User: The target is a bacterial glutamate racemase: MKIAFFDSGIGGLSVLHHAMRVLPNEQFVFYADEDNVPYGVKTREEVMGFVQQAFDFLVGCDVKAIVVACNTATSVAVREMRHRYDIPIIGMEPAAKKALDLDGEHRVLVAATPITVHGKKMQILIDRFDKDHLVDLLPLPRLVEFAEREEFRSEAVRAYLEQELGRFPLADYSALVLGCTHFNYFKDTMREIMPENMHFVDGNEGTVRELMRQLDARHGLENLPQTVDYYYSGRRVEDAAELARIARYMERLDLVYEIH

The starting nanobody, numbered sequentially along the chain: ELQLVESGGGLVQAGGSLTVSCAASGFTFVANAMGWSRQAPGKERELVAAIGVTGITKYADTVKGRFTISRDNAKNTLYLQMNSLKPEDTAMYYCAAKPPGGKLRFTENNAYWGQGTQVTVSG

Predicted starting complex, target first:
């Protein structure tokens, strides 16, 4: 049986990429809802419908677990999906909370999309877990645009990141939280700007660790040749040019994986 | 069906040159990382060279400056140009393919392998 990863777009490849390295003998399905991306401009009811449609498709694909590699879909739909299906359904680990738990003394810079930064879920997380007011929020909407056109190392990307990160006294910070799955693609450029004592934190490791825990408890871990099947909104991706584009994103993630 | 067919191996004098090639079929060549590994008698299989989907290359220290990996995506063919050959280069040379999503390392579990082509370097 296969492990499914769901996202609205190609950002979820960063979560799948981590899973492939720590689960080398499992088989995967990656589902991007390309017909309905971006989710950030949809209503809650629309997003729930899109997630339900994707789950109906994915459970028909011989899957043993579904990872929701999308913050919006995690917050809107994961509880309802867990009610409807008996297989493990894993949402994104809250990376900002993880960063606060690791240090607790230095400041934490949370990079995310404007919608995530201004969303109720972020405010609830801060109100609940950031009692000492150590979290600062940094919207980085242009990184999504850069990632979607495979632009990671250009002078435009560097200048944008220097401008935005330069607004903060980075020596006071222990972590840059990657609050959007698209941001992992830029870790090398970001590392060149960040001081040595400031490190990346994301939800990928915690999300995959929870997946492994739930599969192990159900004796669901296998020893198979690793494969990945890609789907866009329920359609199998078989076009060579599109598979090559996905492969370029995966190779980019290989290059930045060990950067901390 | 997925196939990797190596060719171009043979006997060559020390200091000589040889090109081996690998014809690929049955998979999306442009979406796969490609590599050459070699195995001499009594030794473990070792990576010789690898080339990613974006053209990024890696070489074993023992072959740097002497060997060049390249790929022709239009012909679905992988090449290894071997110059300044030494007796220590004598081995079975294997072509490998895998999707990106890990280090440029080719194992029995993460890659598809060809049958190999023998390269023998006489002193």
């Amino acid at each position: 049986m296969k492990i499914a990863f769901f996202d609205s777009g190609i950002g979820g490849l960063s979560v799948l990429h981590h899973a492939m390295r720590v689960l080398p003998n499992e088989q995967f399905v990656f589902y991007a809802d390309e017909d309905n991306v971006p989710y950030g401009v949809k209503t809650r009811e629309e997003v729930m419908g899109f997630v339900q449609q994707a789950f109906d498709f994915l459970v028909g694909c011989d899957v043993k677990a579904i990872v929701v590699a999308c913050n919006t879909a995690t917050s809107v739909a994961v509880r309802e999906m867990r009610h409807r299906y008996d297989i493990p359904i894993i949402g994104m680990e809250p990376a900002a909370k993880k960063a606060l738990d690791l240090d607790g003394e230095h400041r934490v810079l949370v990079a995310a999309t404007p919608i995530t930064v201004h969303g109720k879920k972020m405010q609830i997380l801060i109100d609940r877990f950031d009692k000492d007011h150590l979290v600062d929020l940094l919207p980085l909407p242009r990184l999504v645009e850069f990632a979607e056109r495979e632009e990671f190392r250009s002078e435009a990307v560097r200048a944008y990141l220097e401008q935005e990160l330069g607004r903060f006294p980075l020596a006071d910070y222990s972590a840059l939280v990657l609050g959007c799955t698209h941001f992992n693609y830029f870790k090398d450029t970001m590392r060149e700007i960040m001081p040595e004592n400031m490190h990346f934190v994301d939800g990928n490791e915690g999300t995959v660790r929870e997946l492994m825990r739930q599969l192990d408890a159900r004796h669901g871990l296998e020893n198979l040749p690793q494969t990945v099947d890609y789907y866009y909104s329920g359609r199998r991706v078989e076009d060579a040019a599109e598979l090559a584009r996905i492969a370029r994103y995966m190779e980019r993630l290989d290059l930045v994986y060990e950067i901390h | 069906e997925l196939q990797l067919v190596e060719s171009g191996g043979g006997l060559v004098q020390a200091g000589g040159s040889l090109t081996v090639s690998c014809a690929a079929s049955g998979f999306t060549f442009v979406a796969n990382a490609m590599g050459w590994s070699r195995q001499a008698p009594g030794k473990e299989r070792e990576l010789v060279a690898a080339i990613g989907v974006t053209g990024i290359t890696k070489y074993a220290d023992t072959v740097k400056g002497r060997f060049t990996i390249s790929r022709d995506n239009a012909k679905n063919t992988l090449y290894l140009q071997m110059n300044s050959l030494k007796p220590e280069d004598t081995a079975m040379y294997y072509c490998a393919a895998k999707p990106p999503g890990g280090k440029l390392r080719f194992t029995e579990n993460n890659a598809y392998w060809g049958q190999g082509t023998q390269v023998t370097v006489s002193g």

Model: All structures and binding outcomes here are computed predictions, not measurements.

User: Gly52Ser in the binder: good idea or bad idea for binding?

Model: Bad idea; predicted binding drops. Gly52, in CDR2, only grazes the target's Glu251. Serine adds a hydrogen bond to that glutamate, but the neighbouring binder residue Val53 loses its packing against the target's Arg248. The new bond may not repay the disturbance to the loop, so the starting design remains the template.

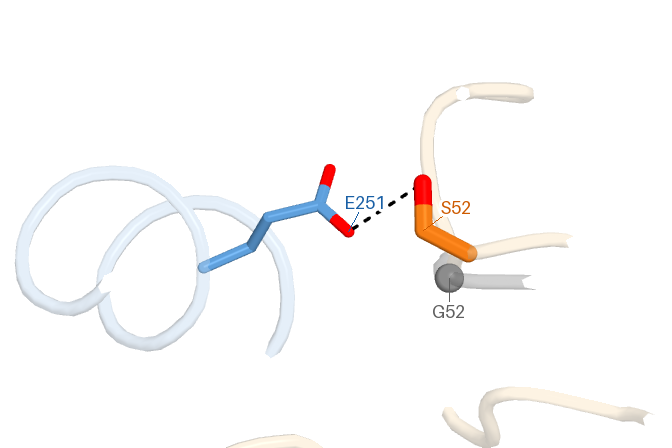
Gly52Ser beside target Glu251, with the old side chain in gray, the new one in orange and the target in blue. Only one of the repeated predictions is pictured each time, with dashes for its possible hydrogen bonds; some don't hold up in repeat predictions, and the text doesn't count them.

User: Should Val53His go into the affinity-maturation round?

Model: No; it is predicted to undermine binding severely. Val53, in CDR2, rests against Ala247, Arg248 and Glu251 on a target helix and makes a backbone hydrogen bond to Glu251. With histidine, no reliable binding arrangement emerges. A larger, more polar ring probably fits poorly where the compact valine sits.

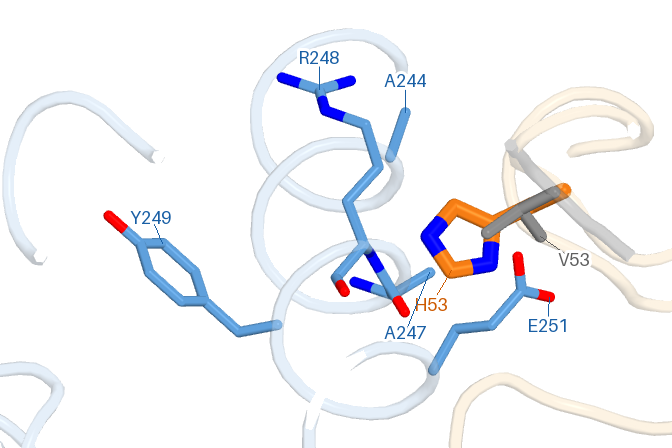
Val53His laid onto the template's pose, with target Ala244, Ala247, Arg248, Tyr249 and Glu251.

User: How would binding shift if the binder took on Ala31Val?

Model: It is expected to weaken. Ala31, in CDR1, touches the target's Leu243, and valine reaches Ala244 and Ala247 as well. However, the binder's Thr28 comes away from target Ala240 and Leu243. The extra bulk may gain local contact by lifting another part of the loop off the helix.

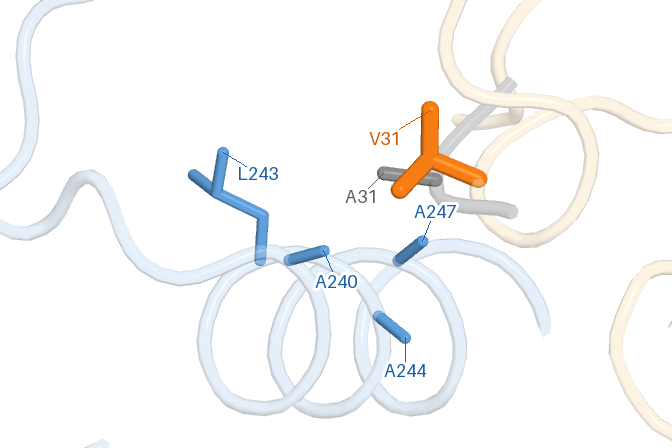
Ala31Val with target Ala240, Leu243, Ala244 and Ala247.

User: Does binding survive Gly52Leu, Val53Tyr, Gly55Ser and Gly101Thr together?

Model: No, predicted binding weakens sharply. In the template, Gly52 and Gly55 skim the target's Glu251, Val53 lies against the helix, and Gly101 in CDR3 makes a backbone hydrogen bond to target Asp254. The mutant cannot be placed with confidence. Every replacement adds bulk, so crowding is plausible, but none can be singled out.

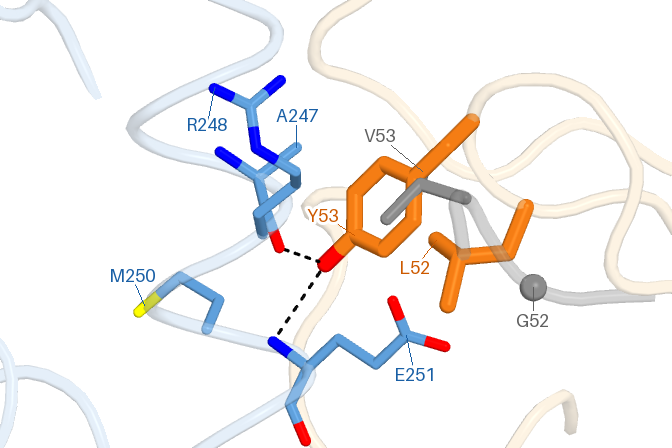
Val53Tyr and Gly52Leu with target Ala247, Arg248, Met250 and Glu251.

User: Does combining Ala31Gly, Ile56Met, Pro100Ser and Asn109His leave binding unchanged?

Model: No, modelled binding goes far down. The template's Ala31 meets target Leu243, its Ile56 meets target Leu255, and its Pro100 covers target Ala247, Met250 and Glu251. Its Asn109 just brushes the target's loops. This mutant has no dependable pose to inspect. Losing nonpolar surface and proline's rigidity could matter, though the effects cannot be separated.

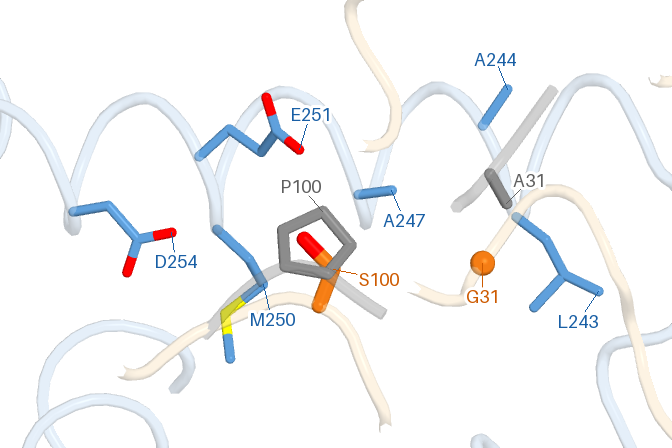
Pro100Ser and Ala31Gly with target Leu243, Ala244, Ala247, Met250, Glu251 and Asp254.

User: Does Gly52Asn reduce how well the binder holds onto the target?

Model: Yes, the predicted hold is greatly reduced. Asparagine could in principle donate a hydrogen bond to the target's Glu251, which glycine hardly reaches, yet no convincing complex appears. As with serine, a side chain here may cost more than its bonding can return.

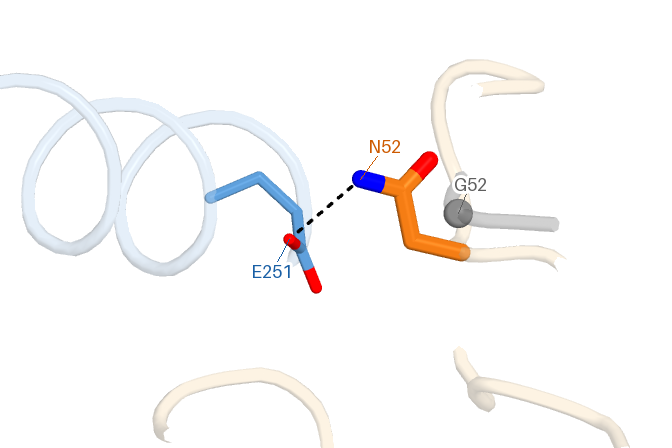
Gly52Asn next to target Glu251.

User: Is Gly52His a good idea or a bad one?

Model: A bad one; computed binding drops steeply. Glycine's faint contact with target Glu251 gives way to an uncertain placement of the whole binder. The ring may need room that this part of CDR2 lacks.

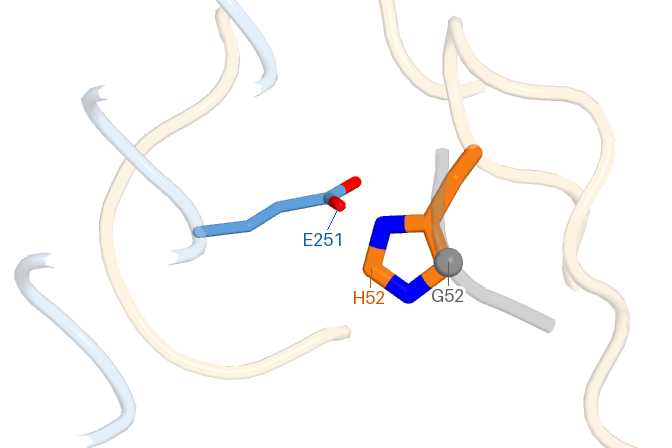
Gly52His next to target Glu251.

User: Should a mutant with Ala31Arg, Gly52Tyr, Val53Asn and Gly102Asn go forward?

Model: No; it is predicted to damage binding badly. It alters the small residues facing target Leu243 and Glu251, makes the nonpolar Val53 polar, and replaces Gly102, whose backbone bonds to target Asp254. No trustworthy pose results. Positions 31, 52 and 53 each appear sensitive alone, so several replacements could contribute.

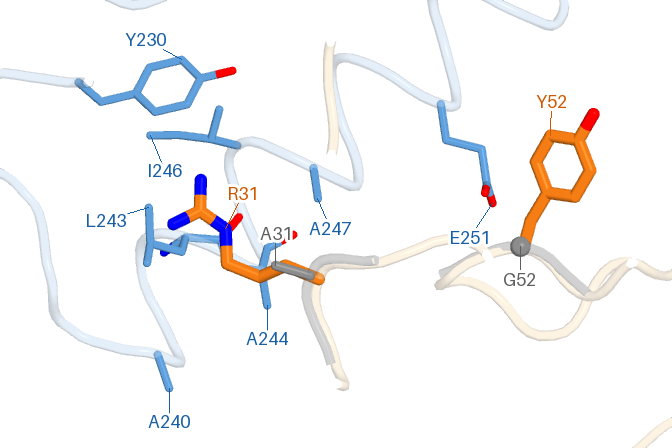
Gly52Tyr and Ala31Arg laid onto the template's pose, with target residues including Leu243, Ala244, Ala247 and Glu251.

User: How would binding shift with Pro100Phe?

Model: It is expected to weaken greatly. Phenylalanine keeps proline's contacts with target Ala247 and Met250 but loses Glu251. The binder also loses the backbone hydrogen bond from Gly101 to target Asp254 and the packing of Ile56 against target Leu255. Proline restricts its backbone, so it may shape CDR3 in a way that a larger hydrophobic residue cannot.

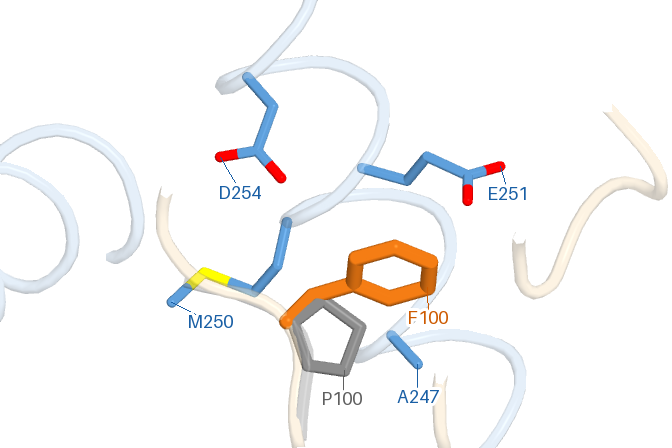
Pro100Phe with target Ala247, Met250, Glu251 and Asp254.

User: Does binding survive Gly52Asp intact?

Model: No, it weakens drastically in the prediction, with no credible bound arrangement. Aspartate would bring a negative charge near the target's Glu251, where glycine sits. Repulsion may contribute, but serine, asparagine and histidine also do worse, so limited space or a need for glycine's backbone freedom is the likelier common cause.

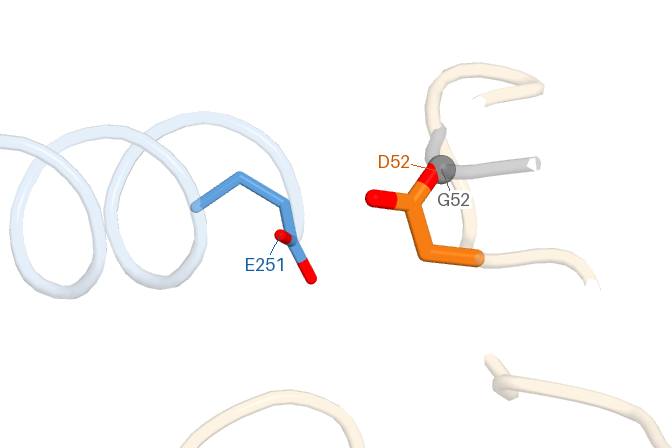
Gly52Asp next to target Glu251.

User: Does Lys103Leu leave binding unchanged?

Model: No, predicted binding goes up, and this mutant becomes the template. Lys103, in CDR3, holds a positive charge close to the target's similarly charged Arg21. Leucine instead nestles against target His17, Met20 and Arg21, probably exchanging repulsion for nonpolar contact.

The binder also shifts. Ala31 gains target Ala244, while Pro100 trades target Ala247 and Met250 for Leu243 and a backbone hydrogen bond to Tyr230. The binder's Ile56 loses its packing with target Leu255.

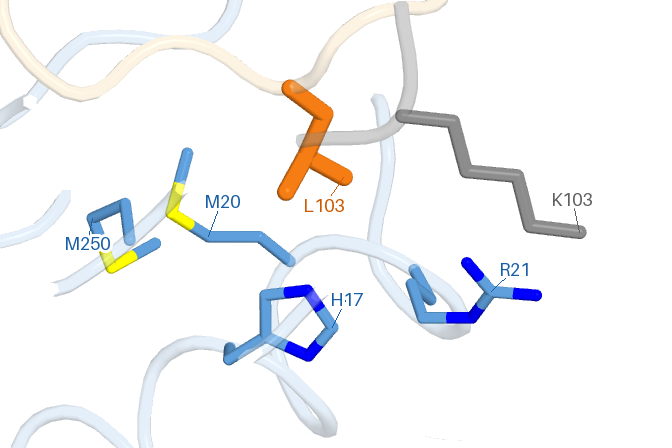
Lys103Leu, with the old binder laid onto the new pose, beside target His17, Met20, Arg21 and Met250.

User: Does Thr54Lys loosen the binder's hold?

Model: Yes, the modelled hold is much looser. Both residues lie against target Arg248 and Glu251 and bond to Glu251 through the backbone, but lysine loses threonine's side-chain hydrogen bond to it. Other contacts rearrange: binder Pro100, for instance, regains target Ala247 and Met250 but loses its bond to Tyr230. A short hydroxyl side chain seems to suit this CDR2 position better than a long, positive one beside the target's arginine.

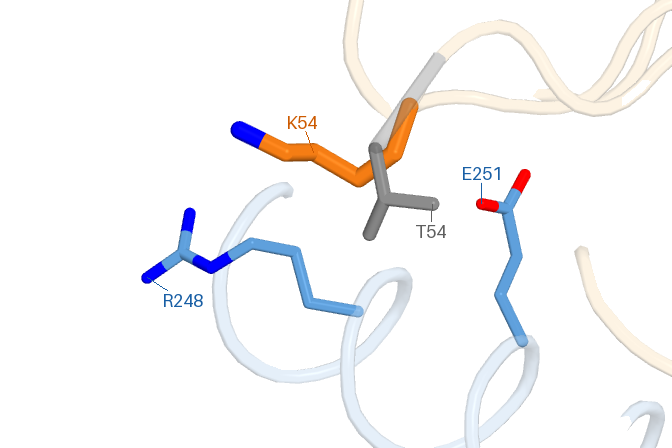
Thr54Lys with target Arg248 and Glu251.

User: Ala33Arg, Ile56Phe, Gly101Tyr and Leu103Ile together: good idea or bad?

Model: Bad; predicted binding falls a long way. The binder's Arg33 forms salt bridges with target Glu251 and Asp254, while Phe56 and Tyr101 firm up slight contacts with target Leu255 and Met20, respectively. But Ile103 only grazes target Arg21, giving up leucine's packing, and the pose shifts, with Pro100 losing its bond to target Tyr230. Those losses may outweigh the attractive new contacts, although no single replacement can be blamed.

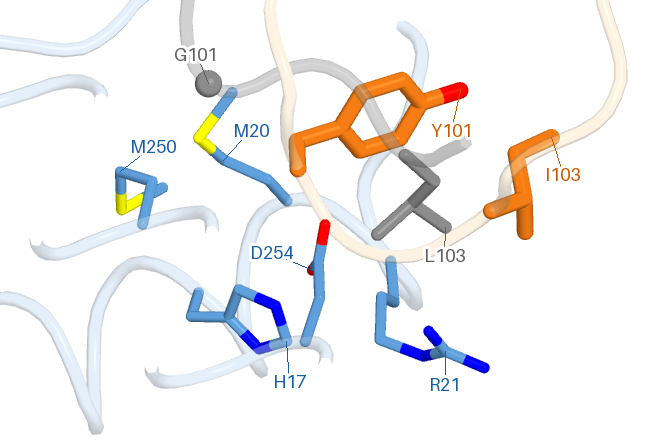
Gly101Tyr and Leu103Ile, with the old binder laid onto the new pose, beside target His17, Met20, Arg21, Met250 and Asp254.

User: Should Asn32Tyr go into the maturation round?

Model: No; it is predicted to undermine binding. Neither asparagine nor tyrosine at this CDR1 position touches the target consistently, so the contacts do not explain the result.

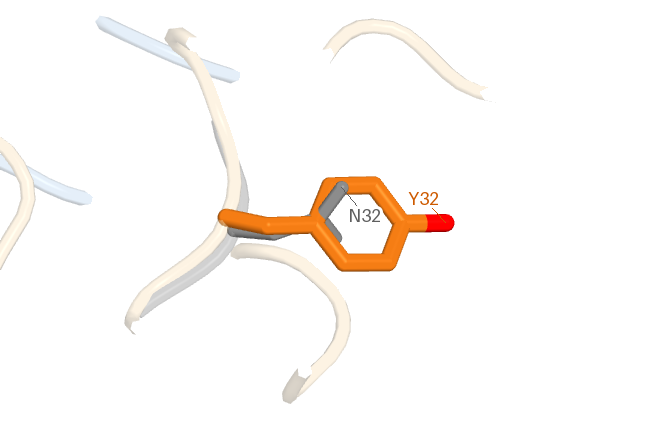
Asn32Tyr, with no target residue near enough to be drawn.

User: How would binding shift if the binder took on Thr28Ile, Val30Ile, Lys98Arg and Leu103Phe?

Model: It is expected to strengthen, and all four replacements enter the template. In CDR1, Ile28 keeps threonine's contact with target Ala240, and Ile30 settles onto target Ala240 and Ala244, which valine scarcely reaches. Arg98, like the lysine, makes no lasting contact. Phe103 keeps target His17 but exchanges Met20 and Arg21 for Asp254 and Tyr257, adding a backbone hydrogen bond to Asp254.

The pose moves, returning binder Pro100 to target Ala247 and Met250 at the expense of Leu243 and the Tyr230 bond. Larger nonpolar side chains may cover the helical surface better, but the credit belongs to the set.

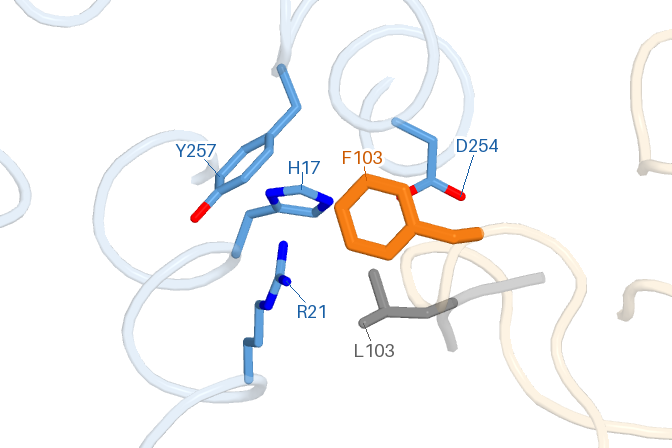
Leu103Phe, with the old binder laid onto the new pose, beside target His17, Arg21, Asp254 and Tyr257.

User: Does binding survive Ile56His intact?

Model: Yes, and it is predicted to improve, so His56 joins the template. Isoleucine simply leans on the target's Glu251, whereas histidine hydrogen-bonds to it and lies against Leu255. A polar ring seems well suited to a spot where an acid adjoins a nonpolar residue.

Elsewhere, binder Pro100 gains packing and a backbone bond with target Tyr230, and binder Ala31 gains target Ala244. Some packing is lost, including that of binder Phe103 against target His17.

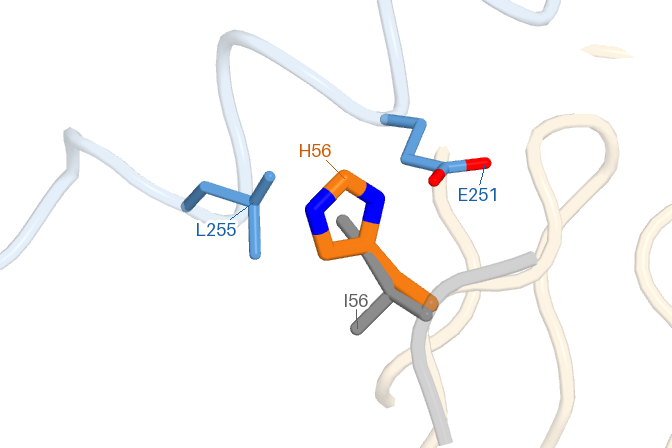
Ile56His with target Glu251 and Leu255.

User: Does His56Val leave binding unchanged?

Model: No, computed binding goes down, and the template keeps histidine. Valine loses both the hydrogen bond to target Glu251 and the contact with Leu255, although binder Val53 recovers its packing against that glutamate. Together with the isoleucine comparison, this suggests that position 56 benefits from reach and a hydrogen-bonding group.

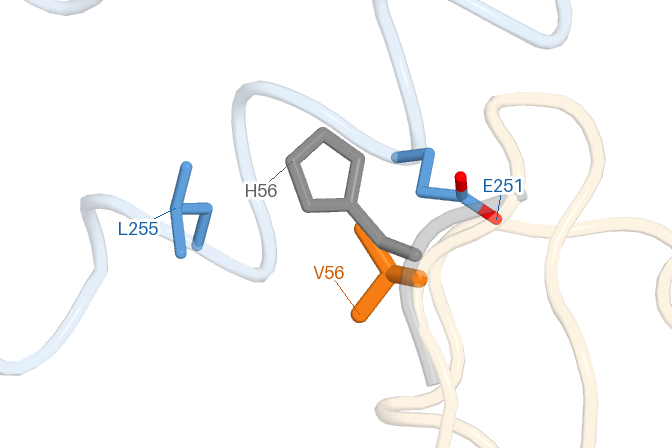
His56Val with target Glu251 and Leu255.

User: Which design comes out best overall?

Model: The one carrying Thr28Ile, Val30Ile, Ile56His, Lys98Arg and Lys103Phe, the last reached by way of leucine. It is predicted to bind far better than the starting nanobody, and its modelled interface is confident.

Its sequence is: ELQLVESGGGLVQAGGSLTVSCAASGFIFIANAMGWSRQAPGKERELVAAIGVTGHTKYADTVKGRFTISRDNAKNTLYLQMNSLKPEDTAMYYCAARPPGGFLRFTENNAYWGQGTQVTVSG

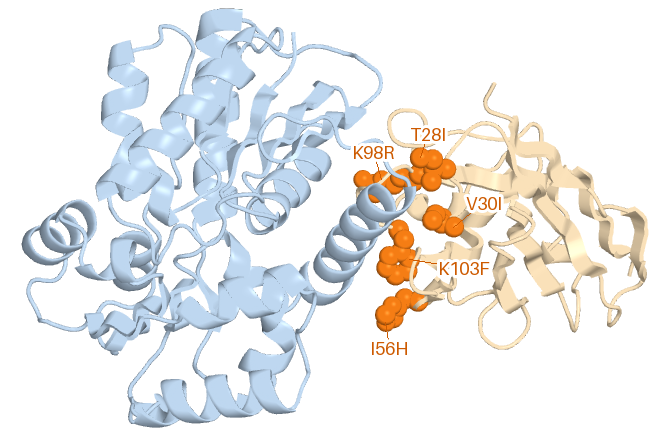
The whole final complex, with the target in pale blue, the binder in pale orange and the side chains that differ from the start as orange spheres.

User: What does this target want from a binder?

Model: The predictions favor a close fit along the target's helical stretch from Ala240 to Leu255. In CDR1, that means nonpolar side chains: Ile28 and Ile30 over target Ala240, and a small Ala31 against target Leu243 and Ala244.

In CDR2, they favor glycine at 52, a compact Val53 against target Ala247 and Arg248, and hydrogen bonds to target Glu251 from Thr54, His56 and the loop's backbone.

In CDR3, they favor proline at 100, against target Tyr230, Ile246 and Ala247, and leucine or phenylalanine over lysine at 103. In the final design, Phe103 lies against target Glu251, Asp254 and Leu255, and both it and binder Leu104 make backbone hydrogen bonds to Asp254. The binder's Asn109 adds hydrogen bonds to the target's loops at Asn25 and Gln226.

They disfavor side chains at binder position 52, extra bulk at 31 or 53, giving up Pro100, and lysine at 54 or 103, where it sits near a target arginine. A new contact is not enough on its own, since several mutants gain one, lose others and have weaker predicted binding.